The target is a COX assembly mitochondrial protein from flowering plants (Mesangiospermae), and the sequence shown may be one domain of it.

Target sequence: MEEVGRDRTGCENLQRALSECHQRFGPGATRDAACRHLNRALAECLVSFVCPEESEAVRTLCGSGGTRLKRSQCQQAQLSLSVCISSHQPD

The starting design is a 78-residue minibinder: PEEREELKKAMQELKERLARFFLHIFLPPAVIEAAEAGSPSLSSAELEEYESMKERMKDVAKTVLVDIFGEEAAELLA

Backbone model:
Amino acid sequence: MEEVGRDRTGCENLQRALSECHQRFGPGATRDAACRHLNRALAECLVSFVCPEESEAVRTLCGSGGTRLKRSQCQQAQLSLSVCISSHQPD
Amino acid sequence: PEEREELKKAMQELKERLARFFLHIFLPPAVIEAAEAGSPSLSSAELEEYESMKERMKDVAKTVLVDIFGEEAAELLA
């Protein structure tokens, strides 16, 4: 069976893994906790697809735990990412 | 006072748009249109899968917005 252009993001495996995680647990706090890592991984994957440059800047500047300067740069990167995310629309 | 309610509504609407955008990454547009129109061409199993993915994409979109906008978004999306 051939896939035709559906997974252009590289995130399909994470979506599938999250779906399988949700099938193992009923809705509620247990599922939320058990699947949180996959939910976050998928969120990061999708943001990297939608806003790759802004996502990389946040990853670099906000992941170090940083100085006052890096915290300011992280806030600026987050603003840039928020603008990018807010400007995207499905059609 | 009314500004906070408008901000809450705007944040909720952004979450819904982002969730739909994510949904279109994984599902063909024809499937999404059929499910939202209530088309009888979809089996109940296909509808259940669609609704489950839609819920997951809303959860993922909330995670994105909380990460980007911080605790304010968490309060507005609660």

The site is mostly helical. It includes the target's nonpolar Leu42, Ala43, Leu46, Val47, Phe49, Val50, Leu81 and Ile85, alongside polar residues such as Gln15, His22, Asn39 and Arg40. The binder meets it mainly with its first and third helices.

All structures and binding effects described here come from computation, and none is an experimental measurement. Each candidate adds swaps to the template, meaning the best design so far. Residues belong to the binder unless identified as the target's.

## Candidate 1

What happens when the starting design receives Pro1Ser/Leu18Thr/Ile68Leu?

Predicted binding is improved, and this becomes the template. At the end of the third helix, Leu68 rests against the target's Leu81, Ser82 and Ile85, as isoleucine did. Thr18, in the first helix, only grazes the target's Ile85, which leucine packed against, and position 1 stays clear of the interface. Ile25 gains contact with the target's Leu46. Leucine's different branching may suit its largely nonpolar patch, but no single swap can be credited.

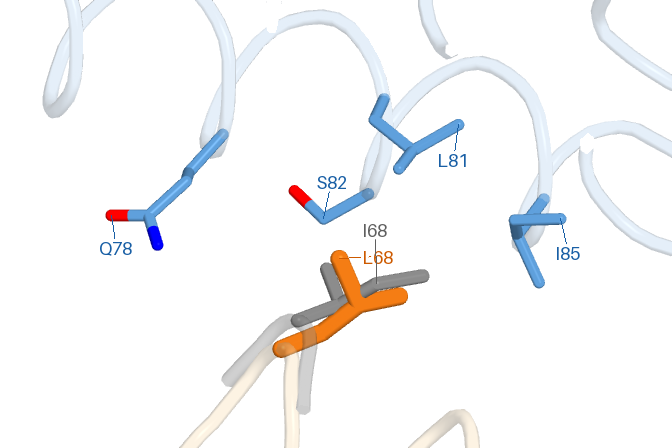
Ile68Leu beside the target's Gln78, Leu81, Ser82 and Ile85, with the old side chain gray, the new one orange and target residues blue. In every panel, a dashed line is a polar contact in that particular model; the text follows the consensus of the predictions, so the two can differ.

## Candidate 2

How does Ile25Arg/Met57Gln, in the first and third helices, compare?

It ranks lower, so the template stays. Gln57 forms a hydrogen bond with the target's Gln15, which methionine only brushed. Arg25 keeps isoleucine's contacts with the target's Leu46 and Phe49, but brings a charge to these nonpolar side chains. That mismatch may outweigh the new bond.

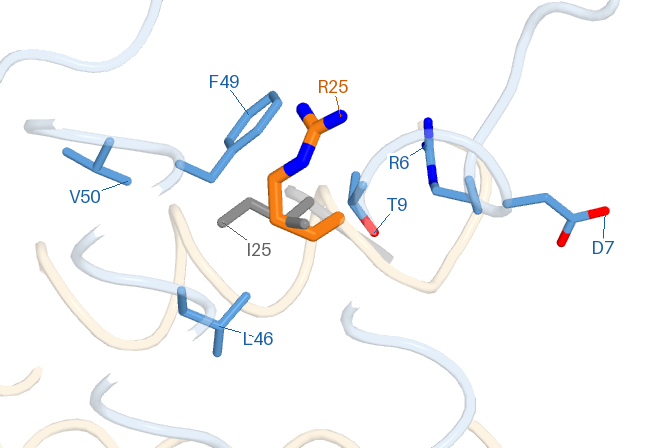
Ile25Arg with the target's Thr9, Leu46, Phe49 and Val50.

## Candidate 3

What does Arg56Pro/Leu68Phe do in the third helix?

The pair is predicted to diminish binding and is dropped. Pro56 still lies against the target's Leu18, Ser19 and His22, but loses arginine's hydrogen bond to the target's Gln15. Phe68 has the same partners as leucine, while neighboring Phe69 loses the target's Ser82. Proline could strain the helix, or the larger ring could crowd its neighbor.

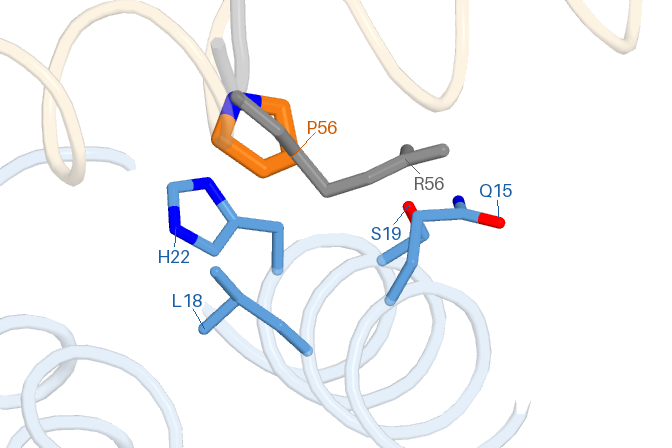
Arg56Pro with the target's Gln15, Leu18, Ser19 and His22.

## Candidate 4

Does Arg17Lys/Val66Glu make a difference?

Predicted binding is essentially unchanged, and the template stands. In the first helix, Arg17 hydrogen-bonds to the backbone of the target's Ser86 and leans on the target's Gln89, whereas lysine makes no lasting contact. Position 66, in the third helix, stays off the target with either residue. Arginine's contacts here seem to contribute little.

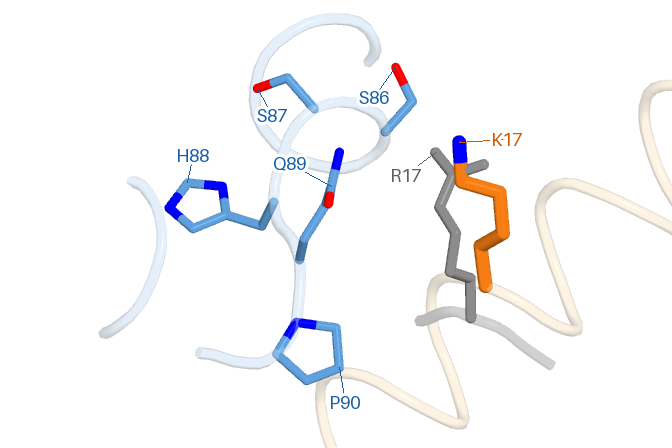
Arg17Lys near the target's Ser86, His88, Gln89 and Pro90.

## Candidate 5

How does the design respond to Ile25Met/Pro28Met/Phe69Ser?

It is far less likely to bind, by the model, and is discarded. The binder can no longer be placed reliably, so its new contacts are unknown. In the template, Ile25 sits on the target's Leu46 and Phe49, the loop residue Pro28 skims the target's Arg6, and Phe69 meets the target's Ser82. Removing a rigid proline and a large aromatic group could loosen the binder's own structure.

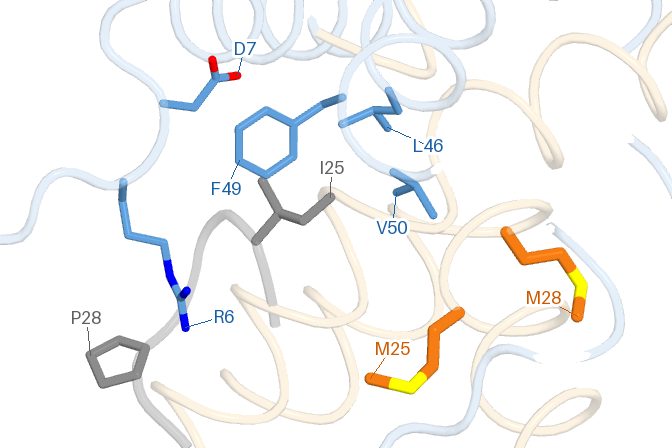
Ile25Met/Pro28Met, laid onto the template's pose, with the target's Arg6, Leu46, Phe49 and Val50.

## Candidate 6

What follows from Met53Arg/Arg56Met/Phe69Met, all in the third helix?

Predicted binding is sharply reduced, and none of the swaps is kept. Position 53 only brushes the target's Gln15, before and after. Met56 keeps arginine's neighbors but replaces the hydrogen bond to the target's Gln15 with simple packing. Met69 loses phenylalanine's contact with the target's Ser82. Phe69 was also replaced in candidate 5, which makes its loss a suspect.

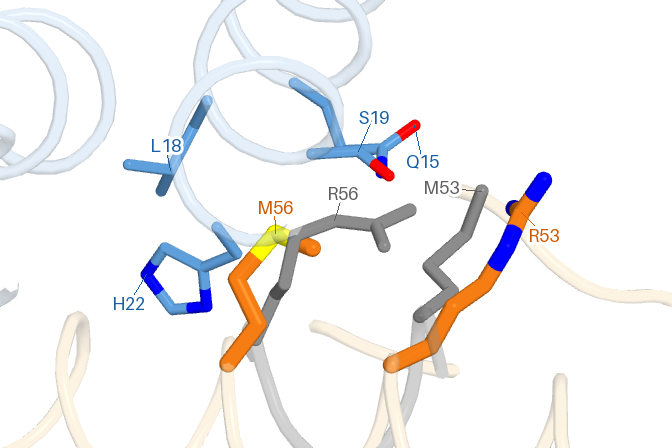
Met53Arg/Arg56Met with the target's Gln15, Leu18, Ser19 and His22.

## Candidate 7

Where does Arg17Met/Arg56Pro rank?

It is about level with the template, which is retained. Met17 still touches the target's Gln89, and Pro56 the target's Leu18 and His22, but both arginines' hydrogen bonds are gone. Nearby, Ser52, Met53 and Met57 pick up contacts with the target, perhaps compensating. Since Pro56 is tolerated here, Phe68 becomes the likelier cause of candidate 3's decline.

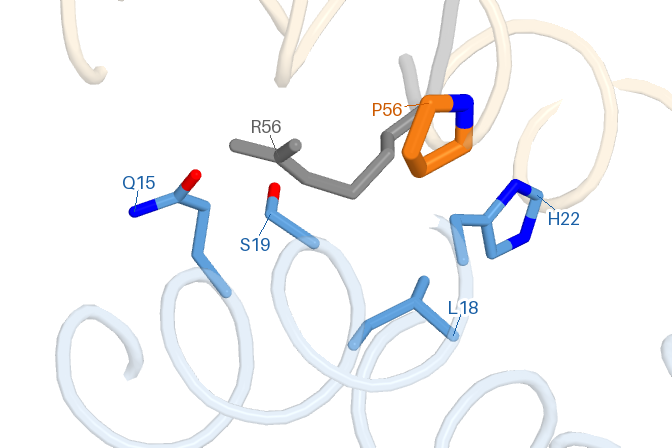
Arg56Pro among the target's Gln15, Leu18, Ser19 and His22.

## Candidate 8

What is the effect of Thr18Lys/Arg56Tyr/Leu68Lys?

This candidate is inferior by the score and is set aside. Lys18 reaches farther than threonine, hydrogen-bonding to the backbone of the target's Ile85 and His88, and Tyr56 preserves arginine's contacts. However, Lys68 puts a charge where leucine met the target's Leu81 and Ile85. Ile25 also loses the target's Leu46, and Asp59 approaches the target's like-charged Asp32. These changes plausibly cost more than the added bonds return.

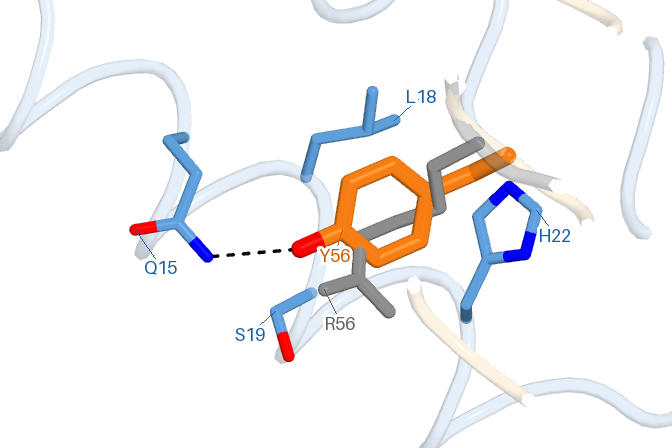
Arg56Tyr with the target's Gln15, Leu18, Ser19 and His22.

## Candidate 9

How does Phe21Pro/Phe69Tyr fare?

It ranks far lower, leaving the template in place. Phe21 spans the target's Val50, His88 and Gln89, while proline reaches only His88 and may distort the first helix. Tyr69 gives up the target's Ser82 and merely grazes the target's Gln78. The binder shifts position, and Leu68 loses the target's Ser82 too. Either the proline or tyrosine's added hydroxyl could be responsible.

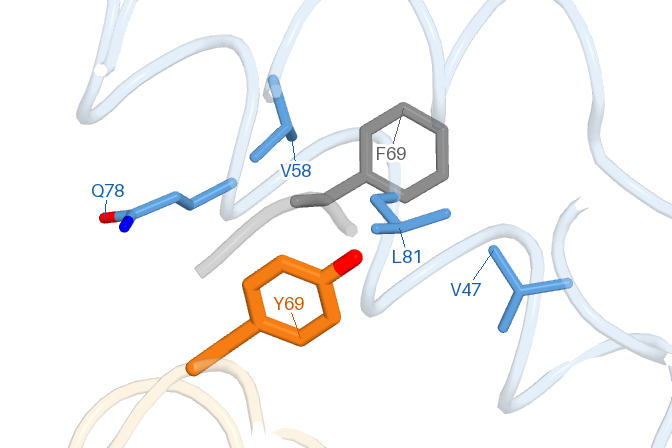
Phe69Tyr, with the template laid onto the new pose, near the target's Val47, Val58, Gln78 and Leu81.

## Candidate 10

What comes of Val60Leu/Leu65Lys/Leu68Ile along the third helix?

These swaps are predicted to diminish binding greatly and are not carried forward. Leu60 keeps valine's contacts with the target's Leu42 and Ala43 and extends to the target's Asn39. Ile68 loses leucine's packing, making only a backbone hydrogen bond with the target's Gln78. Because isoleucine packed here in the starting design, its companions may be displacing it. Leu60 could be too bulky, or Lys65, which like leucine stays off the target, could disturb the binder's core.

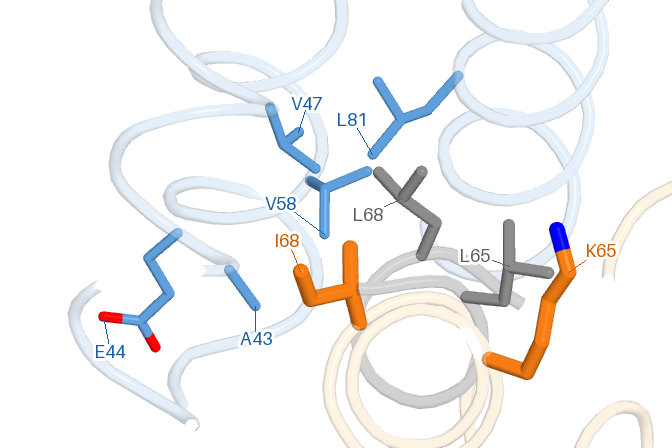
Leu65Lys/Leu68Ile, with the template laid onto the new pose, near the target's Ala43, Val47 and Leu81.

## Candidate 11

How does Phe21Leu/Arg56Leu compare with the template?

It is predicted to boost binding and becomes the new template. Leu21 retains the target's Val50 and His88, giving up Gln89. Leu56 covers the target's Leu18, Ser19 and His22 without arginine's hydrogen bond to Gln15. Meanwhile, Asp59 gains contact with the target's His22 and a salt bridge to the target's Arg31. Leucine suits both a helix and nonpolar packing, and removing Arg56 may free Asp59 for that pairing, although neither swap is tested alone.

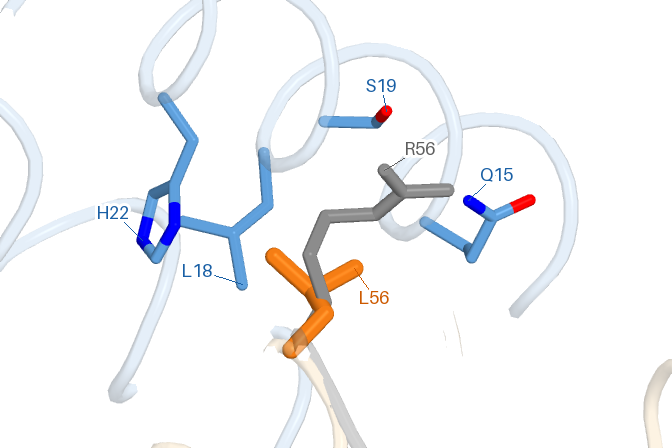
Arg56Leu with the target's Gln15, Leu18, Ser19 and His22.

## Candidate 12

What does Arg17Glu/Leu21Val/Leu56Phe bring?

Predicted binding is reduced, so both leucines stay, as does Arg17. Glu17 leaves the target's Gln89 and only skims the target's Ser86. Val21 has the same partners as leucine, though valine is less favorable in helices. Phe56 loses the target's Leu18, and Asp59 loses both the target's His22 and its salt bridge. The rigid ring may fit this corner poorly.

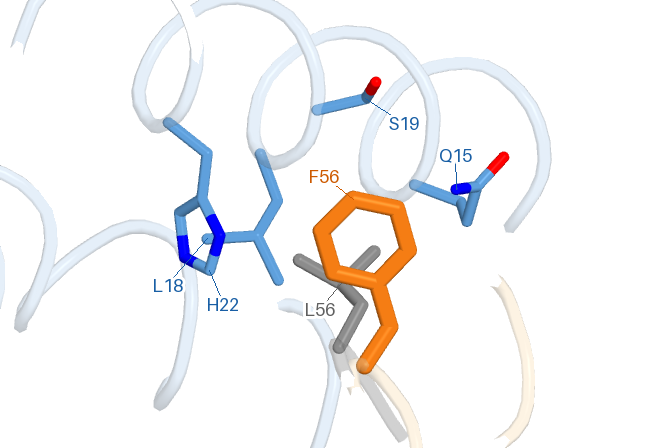
Leu56Phe with the target's Gln15, Leu18, Ser19 and His22.

## Candidate 13

Does His24Phe/Glu33Arg, in the first and second helices, change the ranking?

The candidate is superior by the score and takes over as the template. Neither original residue has a lasting contact with the target. Now Phe24 lies against the target's Pro90, a favorable pairing of aromatic and proline rings, and Arg33 hydrogen-bonds to the backbone of the target's Asp91. The positive charge should also suit this acidic end of the chain. Either or both may explain the gain.

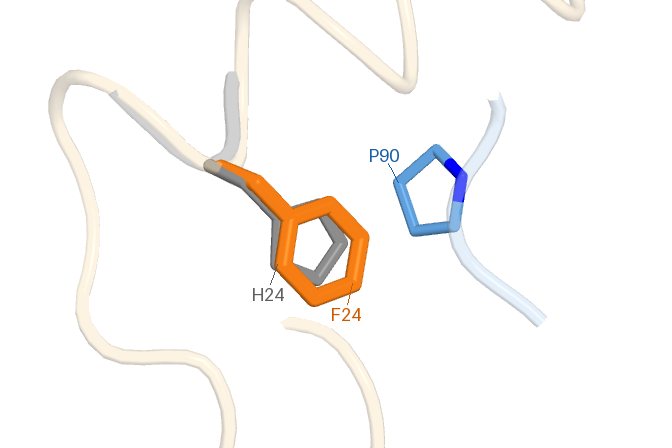
His24Phe beside the target's Pro90.

## Candidate 14

What about Glu6Arg/Leu14Gln in the first helix?

Predicted binding stays about the same, and the swaps are not adopted. Position 6 remains away from the target despite its reversed charge. Gln14 hydrogen-bonds to the target's Ser86, which leucine only grazed. A bond at the rim probably does little more than replace one with water.

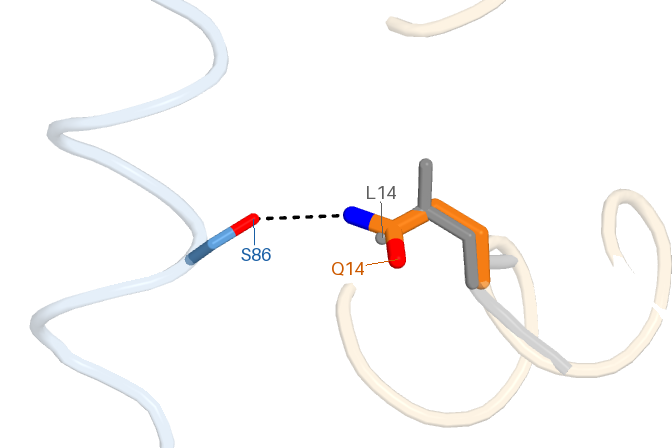
Leu14Gln beside the target's Ser86.

## Candidate 15

How does Asp59Phe/Thr63His/Val64Met affect the third helix?

The model makes this candidate much less likely to bind, and the template is kept. Phe59 touches the target's His22, Asp32 and Asn39, but cannot form the salt bridge to Arg31. His63 loses threonine's hydrogen bond to the target's Asn39 and its packing on the target's Arg40 and Ala43. Met64 keeps valine's partners, the target's Ala43 and Val47, while Val60 loses the target's Leu42. Larger side chains may keep this helix from seating closely.

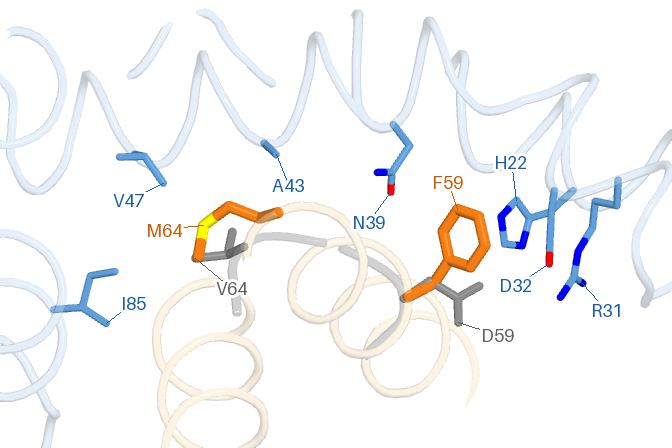
Asp59Phe/Val64Met with the target's His22, Arg31, Asn39, Ala43 and Val47.

## Candidate 16

What results from Phe26Leu/Asp59Glu?

It ranks about the same, and the template is unchanged. Leu26, in the first helix, keeps the target's Gln15 and Leu46 but loses Cys11, while Ile25 gains the target's Val50. Glu59 loses aspartate's contact with the target's His22 and its salt bridge, and sits near the target's negative Asp32. Unless Leu26 compensates, the bridge is dispensable, so its loss alone probably does not explain candidates 12 and 15.

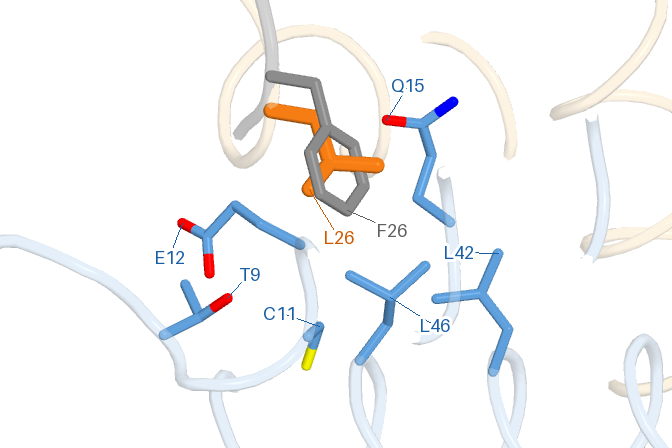
Phe26Leu with the target's Cys11, Gln15, Leu42 and Leu46.

## The final design

Candidate 13 is the best overall. It carries Pro1Ser/Leu18Thr/Phe21Leu/His24Phe/Glu33Arg/Arg56Leu/Ile68Leu, ranks far above the starting design and has a confidently predicted interface.

Final sequence: SEEREELKKAMQELKERTARLFLFIFLPPAVIRAAEAGSPSLSSAELEEYESMKELMKDVAKTVLVDLFGEEAAELLA

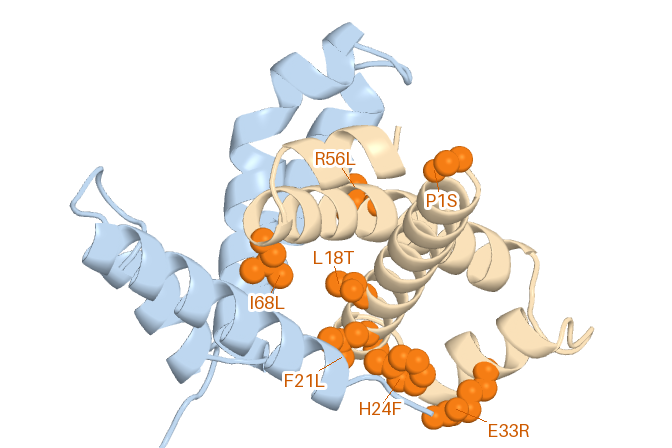
The final complex, with the target pale blue, the binder pale orange and side chains that differ from the start as orange spheres.

## What the target wants

The predictions favor nonpolar side chains across the center of the site, though swaps were always made in groups, so individual preferences are inferred. In the first helix, Leu21 meets the target's Val50 and His88, while Phe22, Ile25 and Phe26 gather around the target's Leu46, with leucine apparently acceptable at 26. Phe24 and the second helix's Arg33 extend the interface to the target's Pro90 and Asp91.

In the third helix, the model favors leucine at 56, against the target's Leu18 and His22, and at 68, against the target's Leu81. Between them, compact Val60, Thr63 and Val64 surround the target's Ala43. Thr63 hydrogen-bonds to the target's Asn39, and Asp67 pairs with the target's Arg40. Phe69 is best kept, since every candidate replacing it ranks far lower. It has no steady target contact in the final model and may instead support the fold.

The predictions argue against charges at 25 or 68, proline at 21, aromatic rings at 56 or 68, and extra bulk at 60, 63 and 64. Hydrogen bonds from rim positions 14 and 17 appear to matter little, and are not worth pursuing at the expense of close nonpolar packing.